The target is the transposase IS30-like HTH domain-containing protein from Eubacteriales.

Target sequence: MIKILYEHRKIIEEMYNSQVPLSRIAARINVARNTLYKELKRGGVTKPSDLYSADLAQENTVIRQIKRCRFHQIKTGLSEHLTMG

Starting antibody Fv (heavy chain H: and light chain L:, each numbered sequentially; target residues take no prefix): VH: QVQLVQSGAEVKKPGSSVKVSCKASGYTETSYDMSWVRQAPGQGLEYLGYIVVLIGQPNYNDKFKGRVTITADKSTSTAYMELSSLRSEDTAVYYCARTNTRGGDISMDVWGQGTMVTVSS VL: DVVMTQSPLSLPVTLGQPASISCRSSQSVEDEAGQSYLYWFQQRPGQSPRRLIYKVSNRDSGVPDRFSGSGSGTDFTLKISRVEAEDVGVYYCMQEQLKPYTFGQGTKLEIK

Computed backbone of the complex, before any changes:
């Protein structure tokens, strides 16, 4: 599975913050270890002592989606403006 | 407290399918896995697979690839194991067992009572 | 598949005497942090299995302290310091590190 849903993030939060190794977490939810590593960064993990936050990871995913939508709207709006005018 | 209650015994013909249910009752954690294990008469335990109930993600023992399907219904707290293309060697008691993932991965702490599946012509 | 080999397969014991069951895995069942995912289950006659020991040496709640687990790498042991009549049954080790998860063949403990 490529897409990480909030429910996956809750499982990651429980296991990672209980110091369960990445290999076991990745195997449990059937994702690649590299996918899990990237997800931990989304959830605020930059050093070994950090805790993962499912809510932060979810929020960061939504923020990126909003930024892409705004950029697309700006491009589309500019194009429409130029063609009308 | 927490109990796993399985569906009743089944007698099946070769080539057919069986679907065993496992209902969890009592207070449950926000996430858990349900494992399925079988035991042929007079034999040891054999692991079939599990499902991560919160996300609906099954994981199977490749020995049963293509024949076993594990599902869960969160609204009824019930997990299911379906075994198709039944053979006489599939005659066994089938158990469900819960893994509570709260607190970091502690496997098969609660077991169901078992469901006898007999495959005979 | 990781093969779990138990020894002995049949273990007659005099009441009050110690019992020891060996479990060897064909591959290491340790994670990257050195924790082995090795479990022991007891199945009394006519009953479902019951977990006794998780992660090598941790006793479950309600399991008498006469049961202990030990080992590392590929070699693991379940010990019962003083066997009681209620200990009759079949004991299984299980590894939960490498898929598919596998059980040992079982050791039948009997009172002689």
């Amino acid at each position: 599975m490529i897409k990480i849903l909030y429910e996956h993030r809750k499982i990651i939060e429980e296991m990672y913050n209980s110091q369960v190794p990445l290999s076991r977490i990745a195997a449990r939810i059937n994702v690649a270890r590299n996918t899990l590593y990237k997800e931990l960064k989304r959830g605020g993990v930059t050093k070994p002592s950090d805790l993962y936050s499912a809510d932060l990871a979810q929020e960061n995913t939504v923020i990126r989606q909003i930024k892409r939508c705004r950029f697309h709207q700006i491009k589309t709006g500019l194009s429409e403006h130029l063609t009308m005018g | 407290q927490v109990q796993l209650v399985q569906s009743g015994a089944e007698v099946k013909k070769p080539g057919s399918s069986v679907k065993v249910s496992c209902k969890a009752s009592g207070y449950t954690e926000t996430s858990y896995d349900m494992s399925w294990v079988r035991q042929a008469p007079g034999q040891g335990l054999e692991y079939l697979g599990y499902i991560v109930v919160l996300i609906g993600q099954p994981n199977y023992n490749d020995k049963f690839k293509g024949r076993v399907t594990i599902t869960a219904d969160k609204s009824t707290s019930t997990a299911y194991m379906e075994l198709s293309s039944l053979r006489s060697e599939d005659t066994a008691v089938y158990y469900c067992a819960r893994t509570n993932t709260r607190g970091g991965d502690i496997s098969m702490d609660v077991w169901g009572q078992g469901t006898m599946v007999t495959v005979s012509s | 598949d990781v093969v779990m080999t138990q020894s002995p397969l049949s273990l007659p014991v005099t009441l009050g005497q110690p019992a020891s069951i060996s479990c060897r895995s064909s591959q290491s069942v340790e994670d990257e942090a050195g924790q082995s995912y090795l479990y022991w289950f007891q199945q009394r006659p006519g009953q479902s299995p019951r977990r006794l020991i998780y992660k090598v040496s941790n006793r479950d709640s309600g399991v008498p302290d006469r049961f202990s687990g030990s080992g590392s790498g590929t070699d693991f042991t379940l010990k019962i310091s003083r066997v009681e009549a209620e200990d009759v049954g079949v004991y299984y080790c299980m590894q939960e590190q490498l898929k598919p998860y596998t059980f040992g063949q079982g050791t039948k403990l009997e009172i002689k």

All structures and outcomes here are computed predictions about the binding interface, not measurements.

## Trial 1: H:D33→W

H:D33, in CDR-H1, lies against the target's R28 and forms a salt bridge with it. Of the two, the starting design and the tryptophan variant, neither is predicted to be the better binder, so the start remains the running best. The variant docks differently, with H:W33 touching Q19 and V20 and hydrogen-bonding to the S18 backbone. These contacts may offset the lost salt bridge.

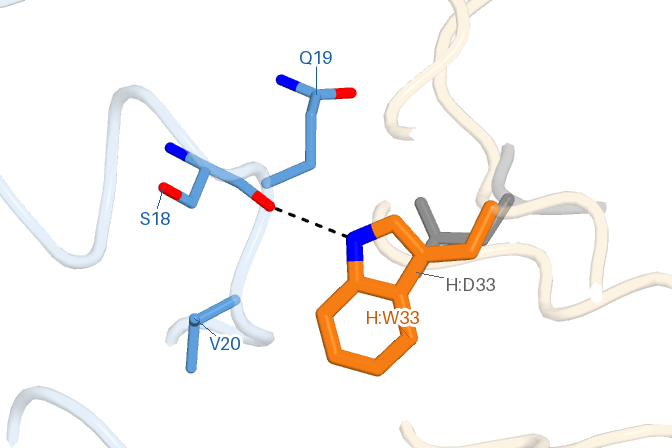
H:D33→W near S18, Q19 and V20, with the old binder laid onto the new pose (old side chain gray, new one orange, target residues blue). In every panel, a dashed line is a polar contact in that particular model; the text counts only contacts that most of the models share.

## Trial 2: H:D33→Q/L:Y37→D

These replacements neutralize the aspartate paired with R28 and swap the CDR-L1 tyrosine resting on R24 for a short acid. Together they are expected to weaken the complex. The variant cannot be placed reliably on the target. Losing either the charge pair or the ring could be responsible.

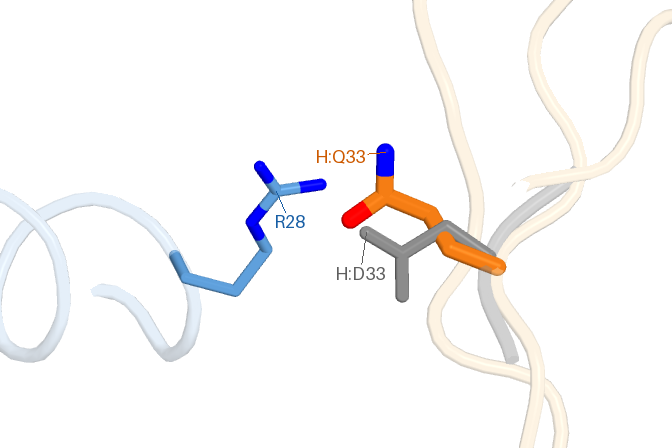
H:D33→Q beside R28, with the variant laid onto the earlier design's pose.

## Trial 3: L:E96→N

L:E96, in CDR-L3, holds R24 through a salt bridge and a hydrogen bond from its own backbone. The binder bearing asparagine here is predicted to engage the target far more tightly, and it becomes the running best.

L:N96 keeps the backbone bond and trades the salt bridge for a side-chain hydrogen bond. Elsewhere, H:D105 loses its salt bridge to R24, H:I55 leaves I29, and H:D33 retains only its charge pairing with R28. These losses do not explain the gain, but a short neutral amide may fit beside R24 better than a longer acid.

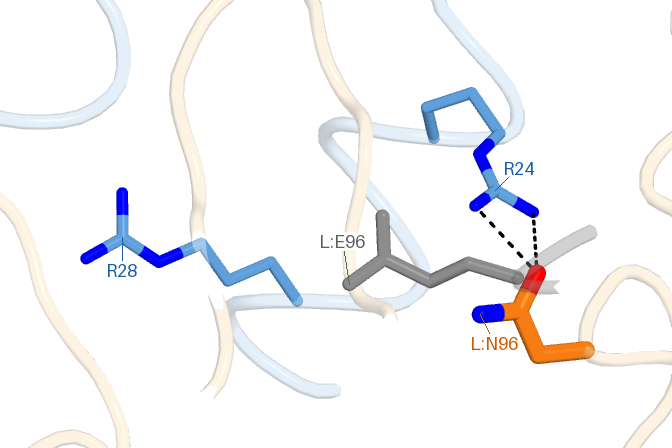
L:E96→N with the target's R24 and R28.

## Trial 4: H:D33→E

This replacement lengthens the acid that pairs with R28 by one methylene. Of the two, the running best and the variant, the better predicted binder is by far the running best. No dependable binding arrangement emerges. Since the charge is unchanged, the salt bridge in this pose probably depends on aspartate's shorter reach.

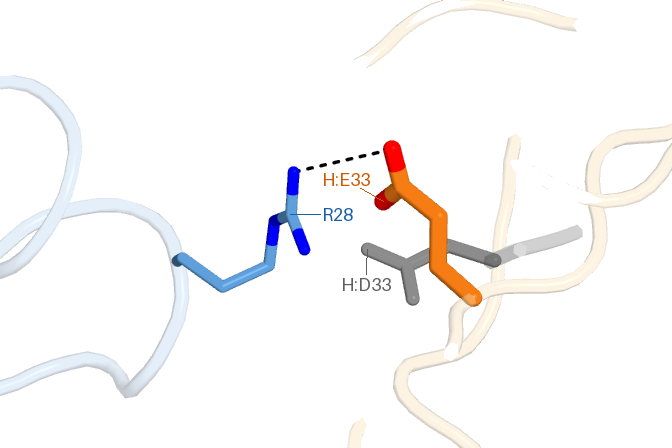
H:D33→E with the target's R28.

## Trial 5: L:Y37→D/L:Q97→N

L:Y37 leans on R24, while L:Q97 in CDR-L3 hydrogen-bonds to S23 and R24. Replacing both is expected to weaken the complex greatly. The new contacts are uncertain, though shorter side chains may fail to reach R24. Both variants containing L:D37 fare worse, but neither isolates that replacement.

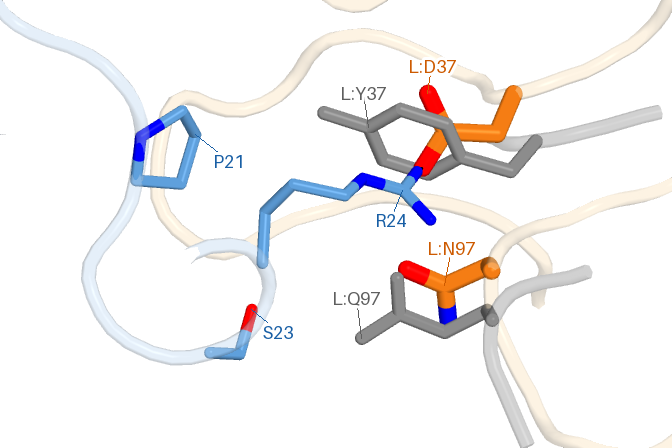
L:Y37→D/L:Q97→N with the target's P21, S23 and R24.

## Trial 6: H:I55→K/H:T101→W

H:I55 in CDR-H2 sits against the helical residues E7 and I11, and H:T101 in CDR-H3 touches R28. The binder bearing lysine and tryptophan here is predicted to engage the target far less tightly than the running best does. Its position on the target is unresolved. A charge beside the nonpolar I11, or crowding near R28, could be the cause.

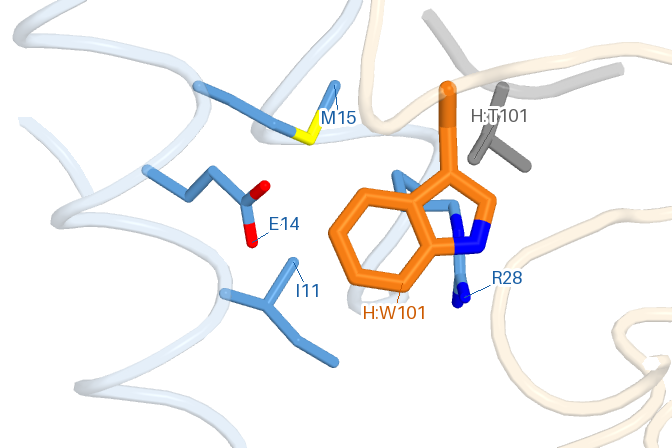
H:T101→W with the target's I11, E14, M15 and R28.

## Trial 7: L:D31→Y

L:D31, in CDR-L1, rests against P21 in a target loop. Between the running best and the tyrosine variant, the prediction strongly favors the running best. The variant has no trustworthy modelled placement. Aromatic rings often stack well on proline, but this spot may lack room for one.

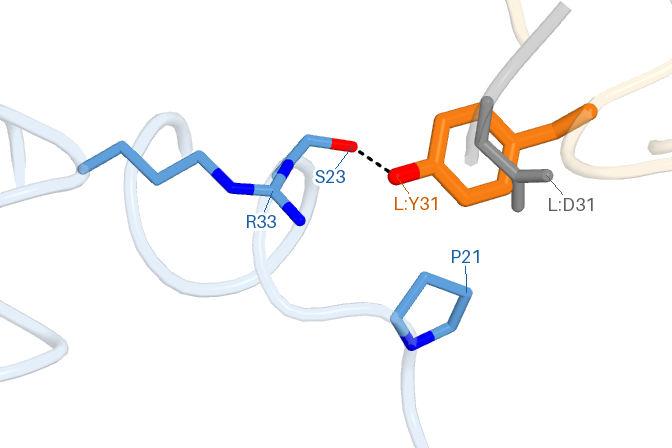
L:D31→Y with the target's P21, S23 and R33.

## Trial 8: H:V52→S/H:N59→T

In CDR-H2, H:V52 contacts R28 and H:N59 hydrogen-bonds to the loop residue N30. The two replacements are expected to weaken the complex severely, and they leave the docking uncertain. Serine offers less nonpolar surface to R28 and threonine may not reach N30, so either could contribute.

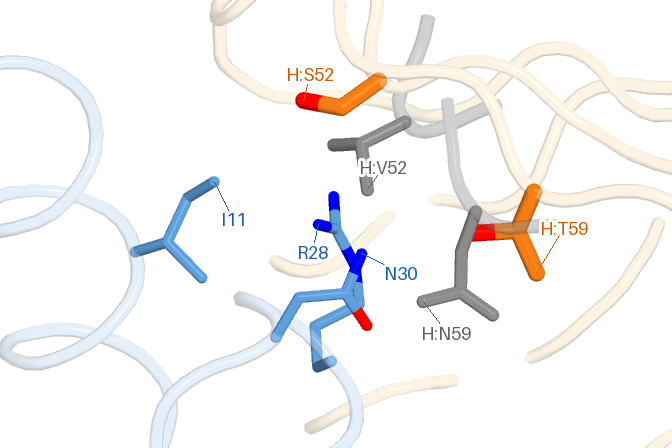
H:V52→S/H:N59→T with the target's I11, R28 and N30.

## Trial 9: H:V52→L/H:I106→D

H:V52 lies against R28, and H:I106 in CDR-H3 only grazes R24. The binder bearing leucine and aspartate here is modelled as engaging the target much less tightly than the running best does. No reliable complex is found. Leucine may be too bulky, or aspartate may be costly to bury where a hydrophobic side chain fits.

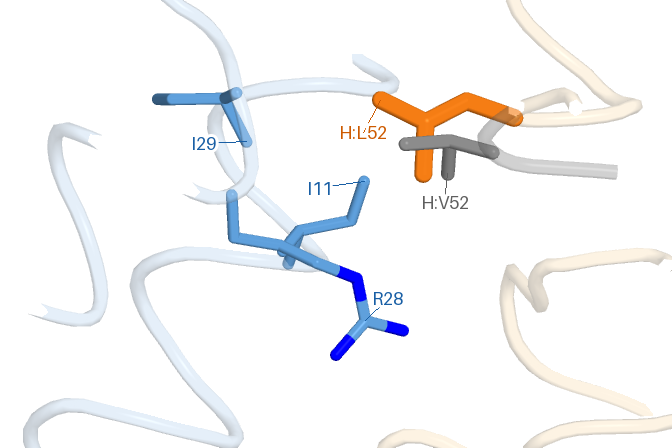
H:V52→L with the target's I11, R28 and I29.

## Trial 10: H:Q57→Y/L:N96→E

H:Q57 in CDR-H2 hydrogen-bonds to the target's H8 and the I29 backbone, while L:N96 bonds to R24. Of the two designs, the running best is the better predicted binder by a wide margin. The variant's contacts cannot be assigned with confidence. Restoring glutamate reverses trial 3 and may be enough to explain the drop, leaving the tyrosine's own effect unknown.

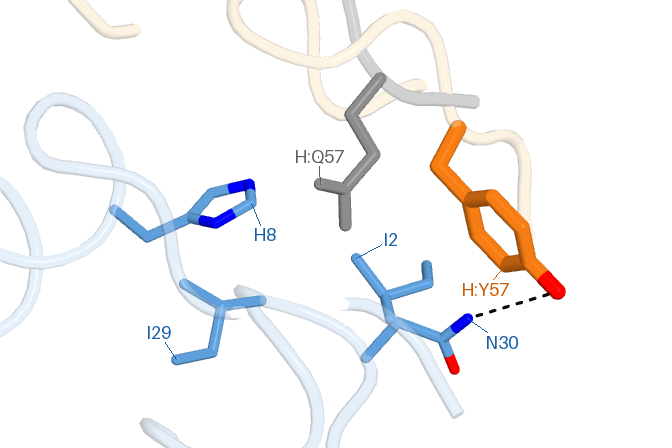
H:Q57→Y with the target's I2, H8, I29 and N30.

## Trial 11: H:E29→F/L:A33→N

Neither H:E29 in CDR-H1 nor L:A33 in CDR-L1 keeps any consistent contact with the target. Replacing them is expected to strengthen the complex, and the variant becomes the running best.

H:F29 still has no lasting contact, and L:N33 just brushes P21. However, L:E32 gains a salt bridge with the target's R33, and the H:D105 backbone gains a hydrogen bond to R24. The benefit may be indirect, through loop positioning, and cannot be assigned to either replacement alone.

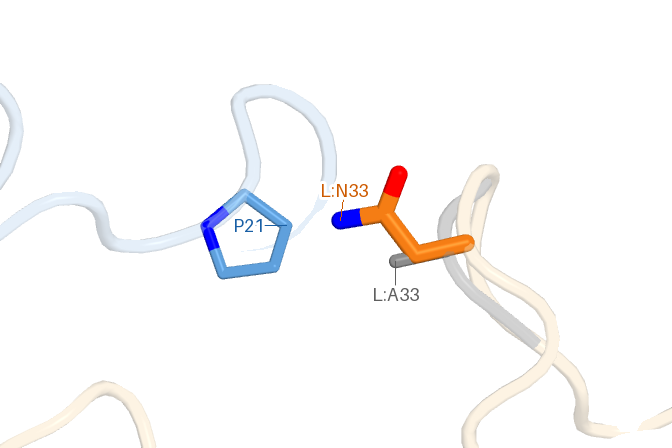
L:A33→N with the target's P21.

## Trial 12: H:T101→H/H:I106→W

In CDR-H3, H:T101 touches R28, while H:I106 only skims R24 and R28. The binder bearing both aromatic replacements is predicted to engage the target more tightly, and it takes over as the running best.

H:H101 stays against R28 and adds a hydrogen bond to it, while H:W106 spreads across R24, A27 and R28. Fuller coverage of this helix probably outweighs what is lost: the contacts of H:L54 with I11 and H:I55 with H8, and the H:D105 backbone bond to R24.

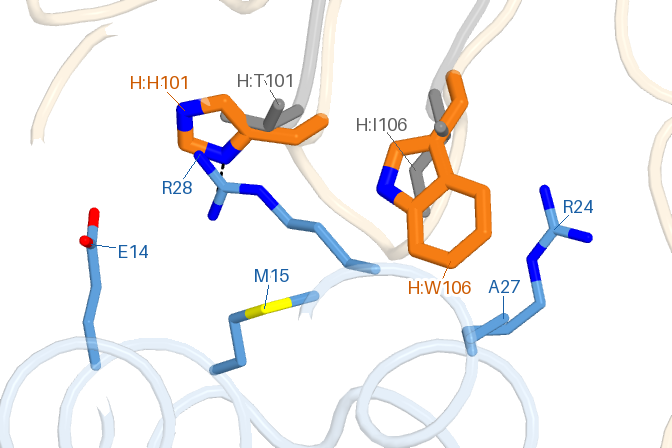
H:T101→H/H:I106→W with the target's E14, M15, R24, A27 and R28.

## Trial 13: L:E32→S/L:Y37→W

L:E32 touches P21, hydrogen-bonds to the L22 and S23 backbones and the S23 side chain, and pairs with R33. L:Y37 lies against R24. Of the running best and this variant, the running best is predicted to bind far better.

L:W37 still meets R24, but L:S32 has no stable hold on the target. H:Y50 also loses its hydrogen bonds to the A27 and R28 backbones, and H:Q57 its bond to H8. Losing the glutamate's network is a plausible cause, though the larger ring may also shift the interface.

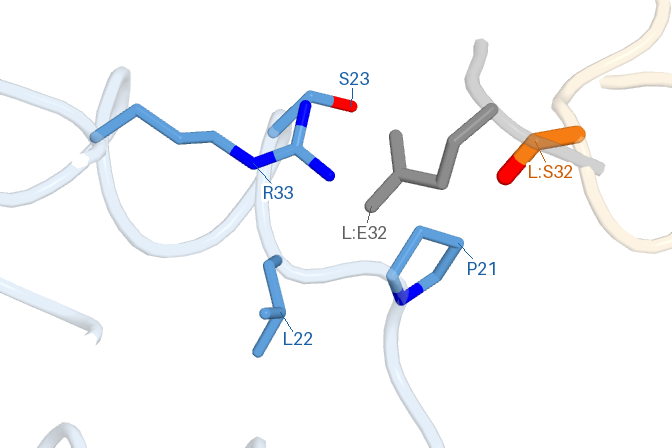
L:E32→S with the target's P21, L22, S23 and R33.

## Trial 14: H:W106→G

This replacement removes the side chain covering R24, A27 and R28. It is expected to weaken the complex sharply, and the variant finds no well-defined position. Glycine probably leaves a gap against the helix and makes CDR-H3 more flexible.

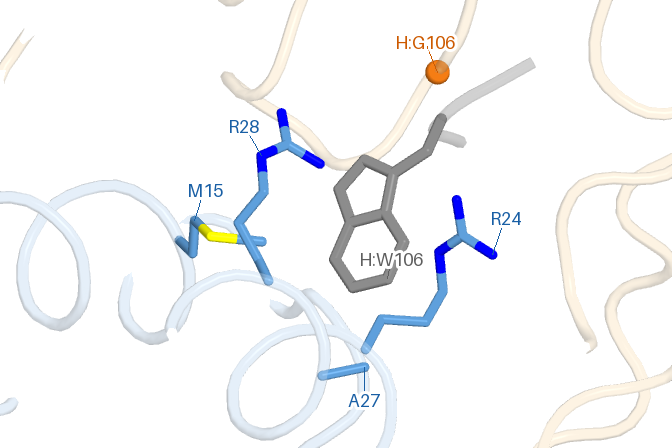
H:W106→G with the target's M15, R24, A27 and R28.

## Trial 15: L:D31→S/L:N33→M

L:D31 sits against P21, which L:N33 touches only lightly. The binder bearing serine and methionine here is predicted to engage the target far less tightly than the running best does. Both new residues contact P21, while H:L54 regains I11 and H:I55 regains H8, so the contacts do not explain the decline.

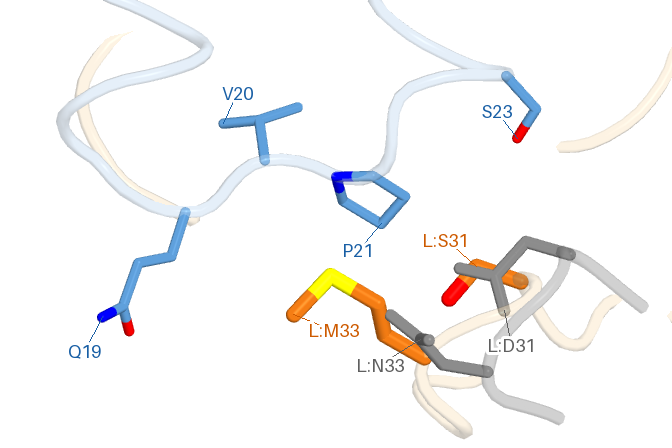
L:D31→S/L:N33→M with the target's Q19, V20, P21 and S23.

## Trial 16: L:N33→D

The amide at the edge of P21 becomes an acid of similar size. This is expected to weaken the complex. L:D33 keeps the faint contact, and H:R102 gains a salt bridge with E14, but H:W106 no longer rests on R28. Extra negative charge beside L:D31 and L:E32 may unsettle the loop and alter the fit.

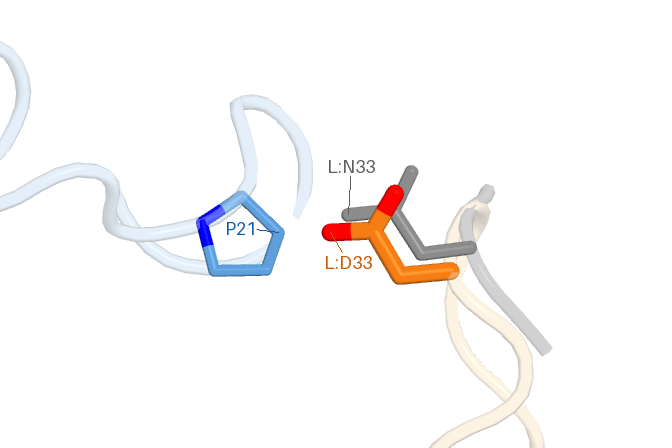
L:N33→D with the target's P21.

## The resulting design

The overall best is the trial 12 design, carrying H:E29→F/H:T101→H/H:I106→W/L:A33→N/L:E96→N. It is predicted to bind far better than the start, with a confidently modelled interface.

Final sequence: VH: QVQLVQSGAEVKKPGSSVKVSCKASGYTFTSYDMSWVRQAPGQGLEYLGYIVVLIGQPNYNDKFKGRVTITADKSTSTAYMELSSLRSEDTAVYYCARTNHRGGDWSMDVWGQGTMVTVSS VL: DVVMTQSPLSLPVTLGQPASISCRSSQSVEDENGQSYLYWFQQRPGQSPRRLIYKVSNRDSGVPDRFSGSGSGTDFTLKISRVEAEDVGVYYCMQNQLKPYTFGQGTKLEIK

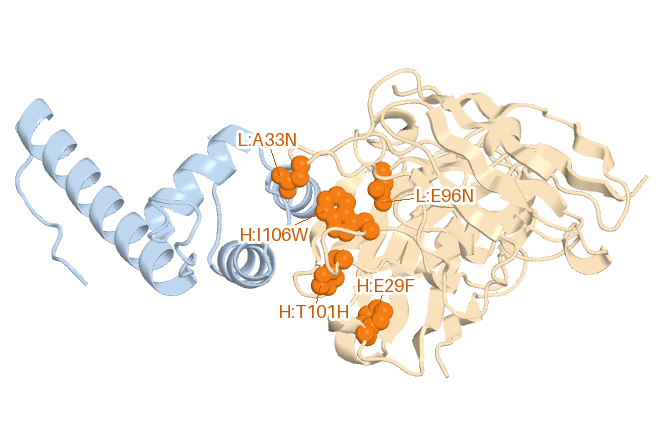
The whole final complex, with the target pale blue, the binder pale orange and side chains that differ from the start as orange spheres.

## What this target wants from a binder

The predictions favor close coverage of the helix bearing R24, A27 and R28. Around R24, that means neutral hydrogen-bonding amides at L:N96 and L:Q97, and aromatic surface at L:Y37 and H:W106. Around R28, it means a short acid at H:D33, a compact hydrophobe at H:V52 and a hydrogen-bonding ring at H:H101. H:Y50 and L:K99 bond to the backbone of the same helix.

On one flank, the favored design uses the acid L:E32 to hold P21 through S23 and R33, with the small polar L:D31 and L:N33 alongside. On the other, the hydrophobic H:I55 meets E7 and I11, and the amides H:Q57 and H:N59 bond to H8, I29 and N30. Many of these positions change only in pairs or not at all, so their individual needs are less certain.

Single replacements argue against glutamate at H:33 or L:96, tyrosine at L:31, aspartate at L:33 and glycine at H:106. Although the site is rich in arginine, the predictions favor well-fitted side chains over simply adding acids.